The surface to be bound on this DUF2218 domain-containing protein from Kribbella is largely helical and rich in arginine, histidine and glutamine. A minibinder of 65 residues has to cover these polar side chains while making up for the water it strips from them.

Target: MPALEAHVETPRADRYRSQLTSHLSHGPGGLQVVSESADELVVDLGTATWTIRSTPDHLILHLEADDPGALEQQSTRVAHRVEQLGRRDSLAVVWAAVG

Starting binder: NILKEFKKLSKEDKEKIKKLLDEGQDYLRELFDELEKKGKFPPKDSPEMQISKAIYNLYNSFFPQ

Structure prediction before any mutation:
Amino acid sequence: MPALEAHVETPRADRYRSQLTSHLSHGPGGLQVVSESADELVVDLGTATWTIRSTPDHLILHLEADDPGALEQQSTRVAHRVEQLGRRDSLAVVWAAVG
Amino acid sequence: NILKEFKKLSKEDKEKIKKLLDEGQDYLRELFDELEKKGKFPPKDSPEMQISKAIYNLYNSFFPQ
Repeated sequence: MPALEAHVETPRADRYRSQLTSHLSHGPGGLQVVSESADELVVDLGTATWTIRSTPDHLILHLEADDPGALEQQSTRVAHRVEQLGRRDSLAVVWAAVG
Repeated sequence: NILKEFKKLSKEDKEKIKKLLDEGQDYLRELFDELEKKGKFPPKDSPEMQISKAIYNLYNSFFPQ
């Protein structure tokens, strides 16, 4: 399955994951939190699955989809949402292909 | 639908709304920073987090990219 991964350096990774858990739950735009744990959040985007993990110094974003076009479209959407949330920390999402 | 009404606004008015949403997010960022320093970071169903969620989702609806 096509997948992208980004490692976003921040000392506030747990905080950002917690905010995403709250902000994406029952929100507009067809996003649904599928599961959450102490360090991982899984979000169903309809055409892709977005996994957010946090470590003390990184947000780790994983995005996978069956359709490469959907993967690209959702990668842009996800990057925008993370960068907008973290604009004061200048968060930057740089995708790399995985698998 | 509030997005349909937003789209009818002039470019100038859309930019003013973006500035207000940015200011709200900056305020909430400062609030969250202060609460975190005190060990009181808001849980997901707190008023602070719900307001942050509302502003975030409105921003992304109005300015998707």

All structures and outcomes here are computed, so every change in binding is a prediction with no measurement behind it. The binder meets the target with its second and third helices. Edited residues always belong to the binder, and the partners they contact belong to the target. Each mutant is compared with the parent sequence, the best design up to that point.

Asp22 to Gln with Arg29 to Gln, both in helix 2, is predicted to bind far better. Arg29 had a salt bridge to Asp89 but sat near the like charges of Arg12 and Arg15. Gln29 instead hydrogen bonds to Arg15 and Gln19. Gln22 still lies against Arg87, without the former salt bridge and backbone hydrogen bond. Relief of repulsion is a plausible cause, though neither edit is tested alone. Both pass into the parent sequence.

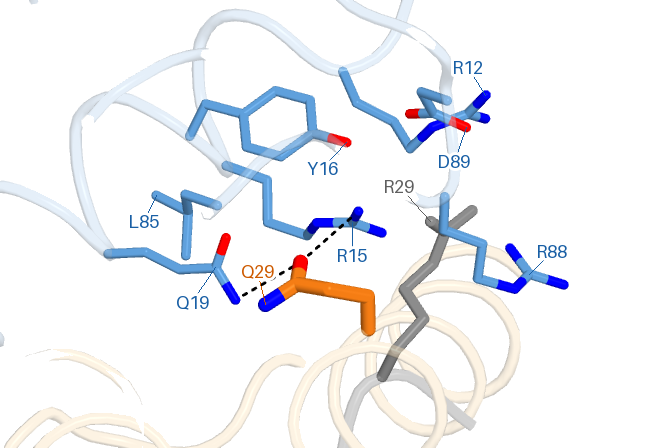
Arg29 to Gln near target Arg12, Arg15, Gln19 and Asp89, with the old side chain gray, the new one orange and target residues blue. The close-ups each come from a single predicted structure, whose polar contacts are dashed; the text counts only contacts that most of the models share.

With Phe32 to Trp and Asp33 to Gln, computed binding goes down. Trp32 keeps the contact with Gln19 but loses Arg15. Neutral Gln33 only grazes Arg12, Arg15 and Arg88, with which the aspartate formed salt bridges, so this basic patch may be left less well satisfied.

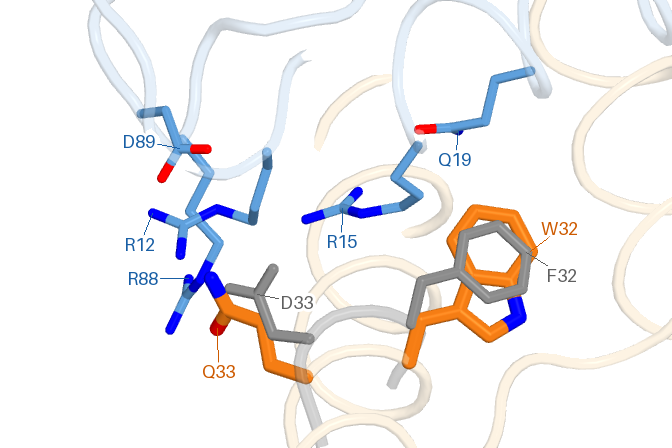
Phe32 to Trp and Asp33 to Gln beside target Arg12, Arg15, Gln19 and Arg88.

Tyr56 to Trp and Asn60 to Phe, in helix 3, are predicted to stabilize the complex. The larger ring at 56 gives up Gln84 but reaches Leu20 and Leu24 and hydrogen bonds to the backbone of Arg81. Phe60 covers His80 and Gln84 as well as Arg81, which the asparagine already touched. More buried nonpolar surface probably helps, and both edits are kept.

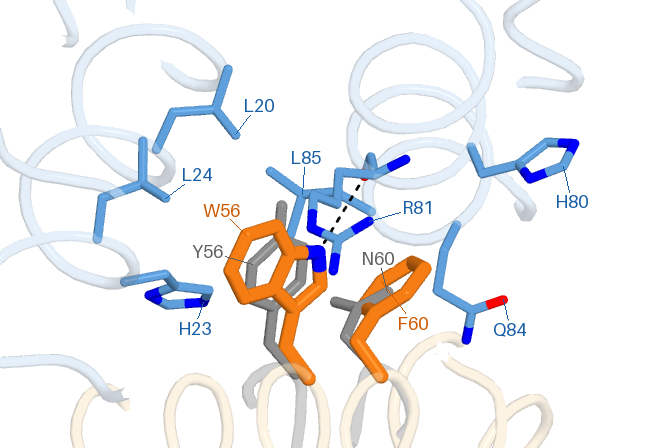
Tyr56 to Trp and Asn60 to Phe among target Leu20, His23, Leu24, His80 and Arg81.

Gln25 to Asn with Trp56 to Phe is predicted to be tolerated, with no clear gain. Asn25 hydrogen bonds to the backbone of Gln84 and Leu85, which the longer glutamine hardly reached. Phe56 loses Leu20 and the hydrogen bond to Arg81. These effects may cancel, and the parent sequence stays.

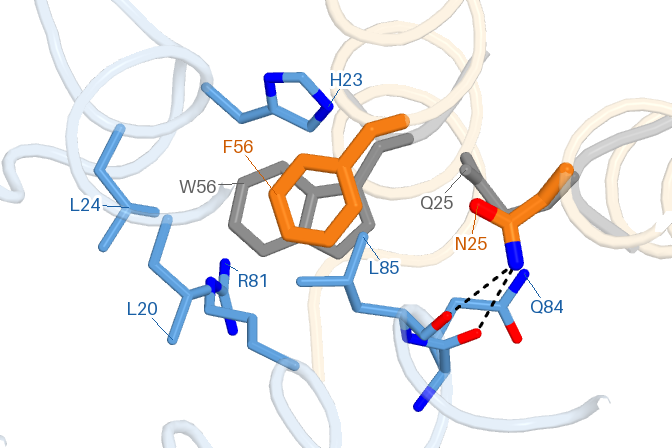
Gln25 to Asn and Trp56 to Phe near target Leu20, Arg81, Gln84 and Leu85.

Pairing Gln25 to Asn with Ser52 to Trp is expected to hurt badly. Asn25 makes the same backbone bonds, while Trp52 trades the serine's hydrogen bond to His23 for packing against Gln19 and Leu85. The binder's Met49 and Lys53 both lose hold of His23. A new tryptophan one turn from Trp56 may crowd the interface.

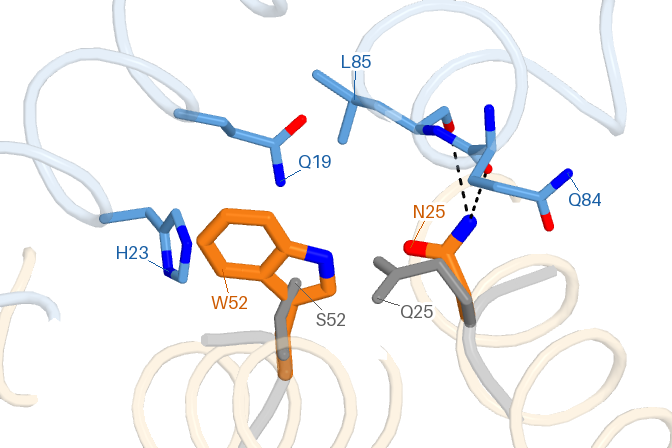
Ser52 to Trp and Gln25 to Asn with target Gln19, His23, Gln84 and Leu85.

Asp33 to Tyr, Met49 to Asp, Phe60 to Gln and Pro64 to Gln together are predicted to bind much worse. Tyr33 rests on Arg12 without the salt bridges to Arg15 and Arg88. Asp49 exchanges packing on Gln19 and His23 for a hydrogen bond to Ser22. Gln60 retains only Arg81, although Gln64 now meets His80. The loss cannot be assigned to any one edit.

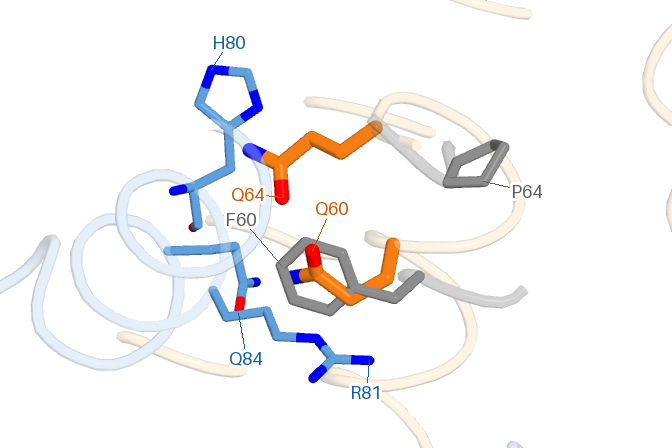
Phe60 to Gln and Pro64 to Gln beside target His80, Arg81 and Gln84.

Computed binding falls sharply for Asp33 to Glu, Phe41 to Ala, Tyr59 to His and Pro64 to Lys. The longer acid at 33 pairs with Arg12 rather than Arg15 and approaches the like charge of Asp89. Ala41, in a loop, no longer touches Arg15, and Lys64 finds no lasting partner. His59 lies on Gln84 as the tyrosine did. Weaker engagement of Arg15 may contribute.

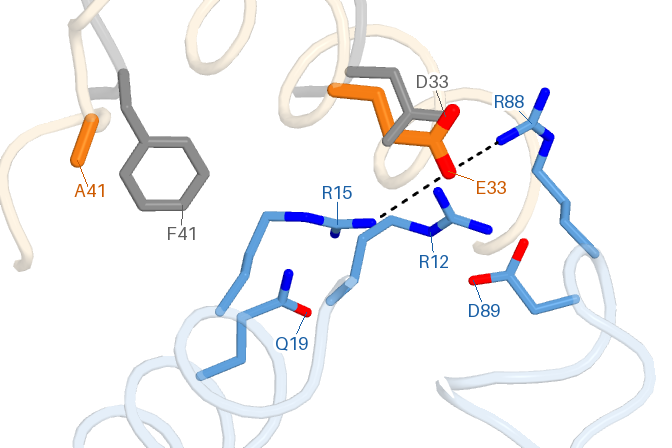
Asp33 to Glu and Phe41 to Ala near target Arg12, Arg15, Arg88 and Asp89.

The combination of Gln25 to Asn, Phe41 to Lys, Ser52 to Trp and Trp56 to Phe is predicted to be advantageous. Asn25 bonds to the backbone of Gln84 and Leu85, Trp52 lies on Gln19 and Leu85, and Phe56 covers His23, Gln84 and Leu85. Lys41 loses contact with Arg15, which the binder's Phe32 picks up.

The contrast with the mutant carrying both Trp52 and Trp56 suggests that a large ring at 52 needs a smaller one at 56. However, Lys41 also differs, and the same contacts from Met49 and Lys53 to His23 disappear in both, so this reading is tentative. All four edits enter the parent sequence.

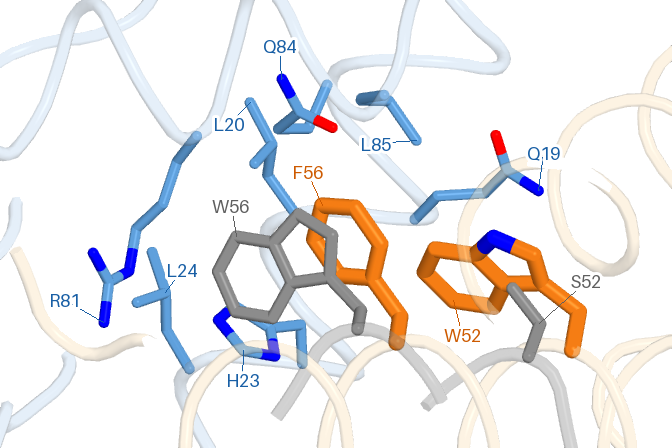
Ser52 to Trp and Trp56 to Phe among target Gln19, His23, Gln84 and Leu85.

Asn25 to Glu with Asn57 to His is predicted to destabilize the complex strongly. Glu25 gains a salt bridge to Arg87 and still bonds to Gln84, but gives up the asparagine's backbone hydrogen bonds. His57 leans on Gly27 and Pro28 instead of hydrogen bonding to His23. Short polar side chains seem to fit these positions better.

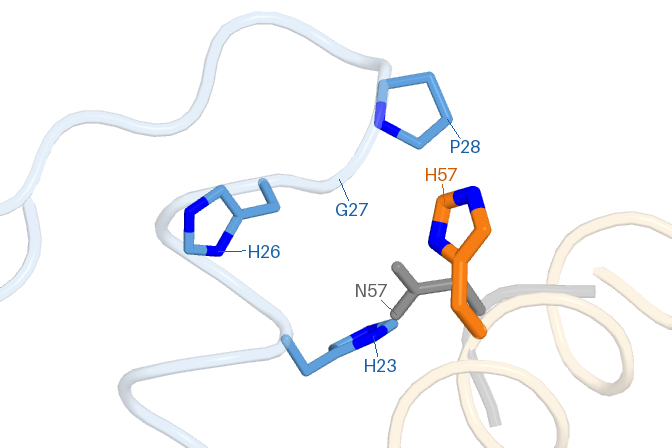
Asn57 to His near target His23, Gly27 and Pro28.

Phe32 to Asn and Tyr59 to Arg are predicted to be very damaging. Asn32 still touches Arg15, though with less surface to offer. Tyr59 both packed against and hydrogen bonded to His80 and Gln84, whereas Arg59 scarcely reaches Gln84. It also brings positive charge toward an already basic face.

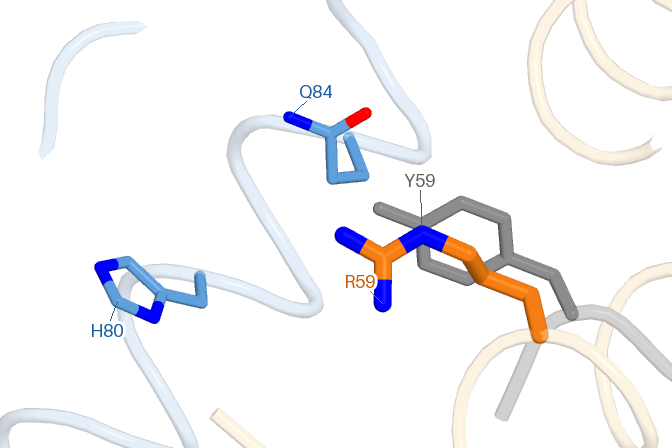
Tyr59 to Arg beside target His80 and Gln84.

For Asp33 to Gln with Asn57 to Glu, the prediction is weaker binding. Gln33 touches Arg12 but cannot keep the salt bridges to Arg12, Arg15 and Arg88. Glu57 loses the hydrogen bond to His23, perhaps because it is too long. A new salt bridge from the binder's Glu30 to Arg88 apparently fails to compensate.

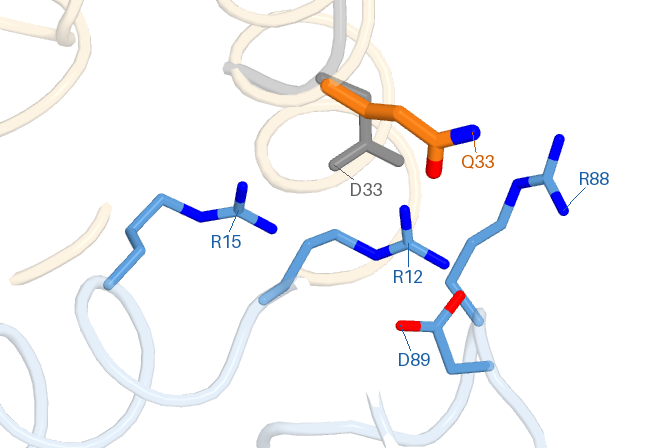
Asp33 to Gln among target Arg12, Arg15, Arg88 and Asp89.

Glu30 to Pro, Lys44 to Met, Lys53 to Ile and Phe60 to Arg are expected to hurt severely. The mutant cannot be placed reliably on the target, so its contacts are unknown. In the parent sequence, Glu30 touches Arg88, Lys53 touches Ser22, Phe60 lies against Arg81 and its neighbours, and Lys44 contributes little. Proline could disrupt helix 2, and Arg60 could repel Arg81.

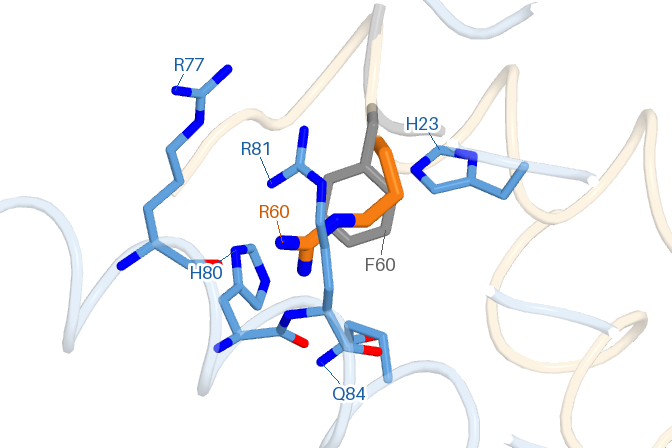
Phe60 to Arg near target His23, His80, Arg81 and Gln84, with the mutant laid onto the parent's pose.

Asn57 to Asp with Phe60 to Glu leaves computed binding about level. Asp57, similar in shape to asparagine, preserves the hydrogen bond to His23. Glu60 loses His80 and Gln84 but forms a salt bridge to Arg81, suggesting that charge pairing can stand in for ring packing here. The parent sequence is retained.

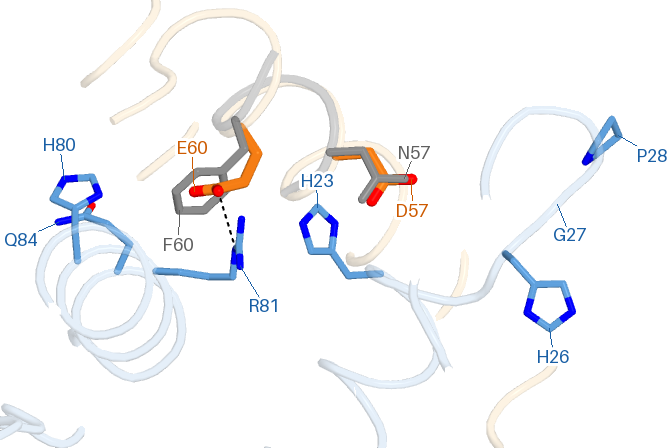
Asn57 to Asp and Phe60 to Glu with target His23, His80, Arg81 and Gln84.

Gln22 to Ala, Glu30 to Asp, Phe56 to Leu and Pro64 to Ser send computed binding far down. Ala22 cannot hydrogen bond to Gln84, and Leu56 keeps His23 but falls short of Gln84 and Leu85. Ser64 has no steady partner. Asp30 adds a salt bridge to Arg88 while the binder's Asp33 loses its own. Thinner packing around Gln84 and Leu85 is a possible cause.

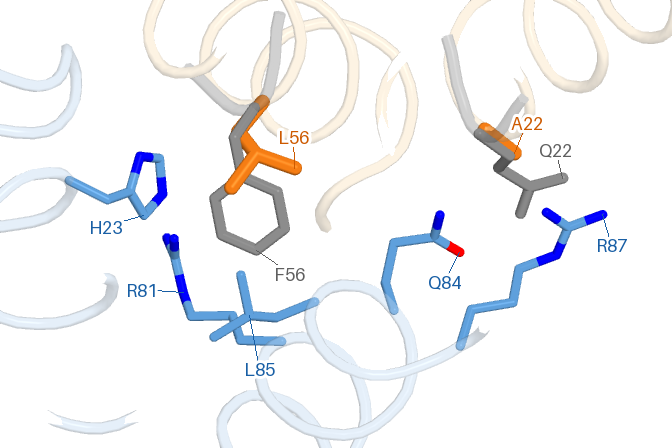
Phe56 to Leu and Gln22 to Ala near target His23, Gln84, Leu85 and Arg87.

Glu30 to Gln, Asp33 to Thr, Phe60 to Gln and Gln65 to Asn are predicted to make little difference. Gln30 hydrogen bonds to Arg88, and Thr33 replaces its salt bridges with a hydrogen bond to Arg15. Gln60 keeps His23 and Arg81, while the terminal Asn65 largely lets go of Thr76 and His80. Neutral hydrogen bonds may serve these arginines adequately, since neither Asp33 nor Phe60 is indispensable here. The edits are not kept.

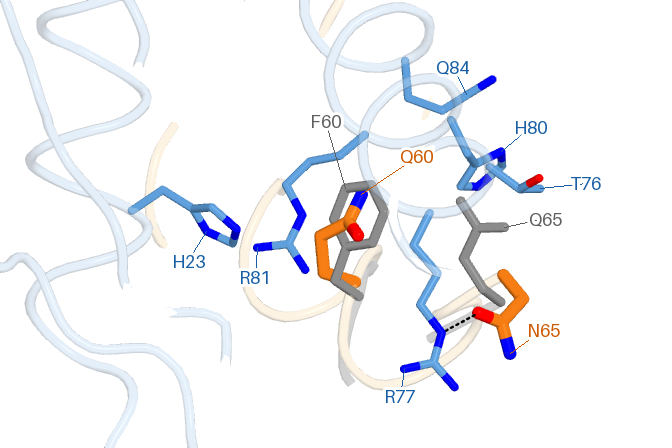
Phe60 to Gln and Gln65 to Asn beside target His23, Thr76, His80 and Arg81.

Phe32 to Met with Phe60 to Tyr is predicted to bind about as well as the parent sequence, which stays. Methionine preserves the nonpolar contact with Arg15. Tyr60 gains hydrogen bonding to His80 but leaves Gln84, and the binder's Tyr59 loses its bond to His80, making this look like an even exchange.

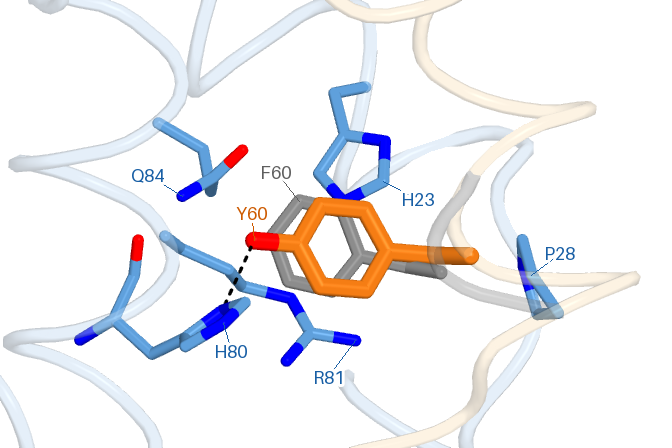
Phe60 to Tyr among target His23, His80, Arg81 and Gln84.

Lys44 to Leu and Trp52 to Tyr are predicted to destabilize the complex. Leu44 gains packing on Ser18, and Tyr52 touches Gln19 and Leu85 as tryptophan did, so their own contacts do not explain the result. The binder's Asn25 loses its backbone hydrogen bonds, which may reflect a shift in how helix 2 sits.

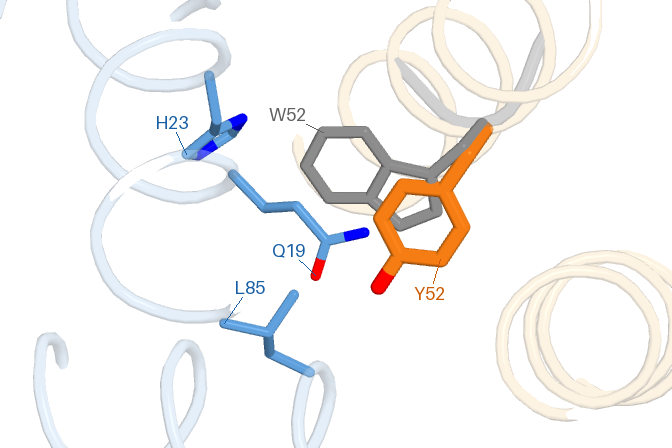
Trp52 to Tyr near target Gln19, His23 and Leu85.

With Phe56 to His and Gln65 to Leu, the binder is predicted to bind far worse. His56 keeps His23 and Leu85 but loses Gln84, and it puts a polar ring against a leucine. Leu65 adds packing on Arg77 but cannot hydrogen bond to His80. Either change could be responsible.

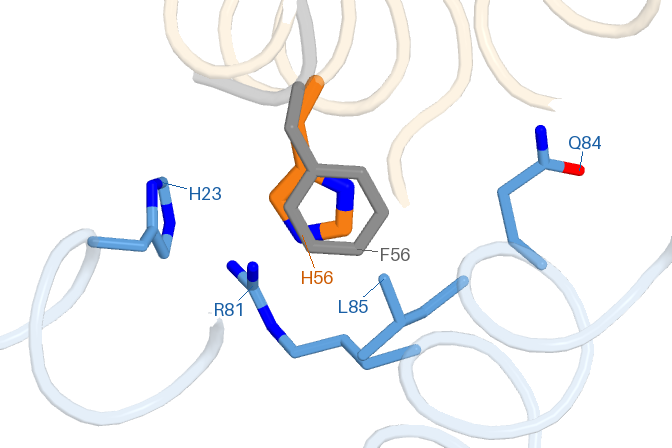
Phe56 to His beside target His23, Gln84 and Leu85.

Phe56 to Glu with Phe60 to Ile is predicted to be highly damaging, and no dependable bound arrangement emerges. The edits remove the rings that covered His23, His80, Arg81, Gln84 and Leu85. Since position 60 has accepted other side chains, burying a charge at 56 is the likelier problem, though this is not isolated.

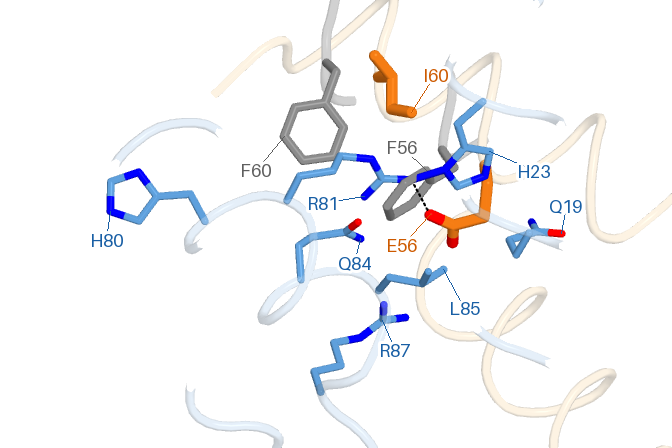
Phe56 to Glu and Phe60 to Ile near target His23, His80, Arg81, Gln84 and Leu85.

The best design carries Gln22, Asn25, Gln29, Lys41, Trp52, Phe56 and Phe60. Its interface is modelled with confidence, and it is predicted to bind far better than the starting binder.

Final binder: NILKEFKKLSKEDKEKIKKLLQEGNDYLQELFDELEKKGKKPPKDSPEMQIWKAIFNLYFSFFPQ

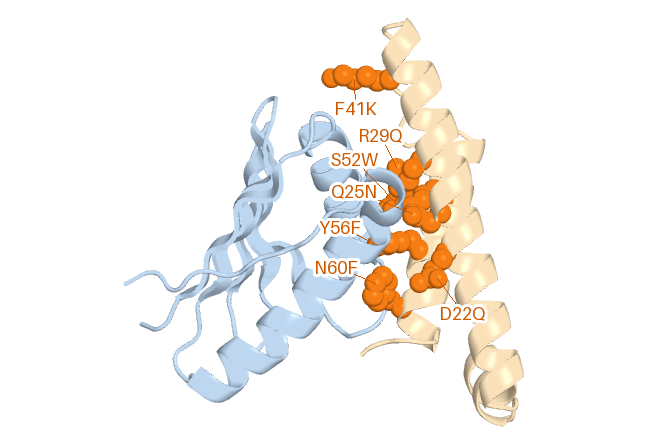
The final complex, with the target pale blue, the binder pale orange and side chains that differ from the start shown as orange spheres.

The predictions favor a binder with an aromatic core on helix 3 and well-fitted polar side chains on helix 2, although the evidence comes from combined edits. The core is Trp52 and Phe56, covering target Gln19, His23, Gln84 and Leu85, with Tyr59 against His80 and Gln84. Binder position 57 suits a short Asn or Asp that bonds to His23. Position 60 is more permissive, with Phe, Tyr, Glu or Gln accepted in suitable company.

On helix 2, the predictions favor Gln22 and Asn25 for hydrogen bonds around target Gln84, neutral Gln29 toward Arg15 and Gln19, and Phe or Met at 32 against Arg15. Acids at 26 and 36 pair with Arg87 and Arg15, and position 33 suits a short side chain, Asp or possibly Thr, that engages Arg15. The predictions argue against arginine facing this basic surface, proline within helix 2, longer side chains at 33 or 57, tryptophan at both 52 and 56, and Leu, His or Glu at 56.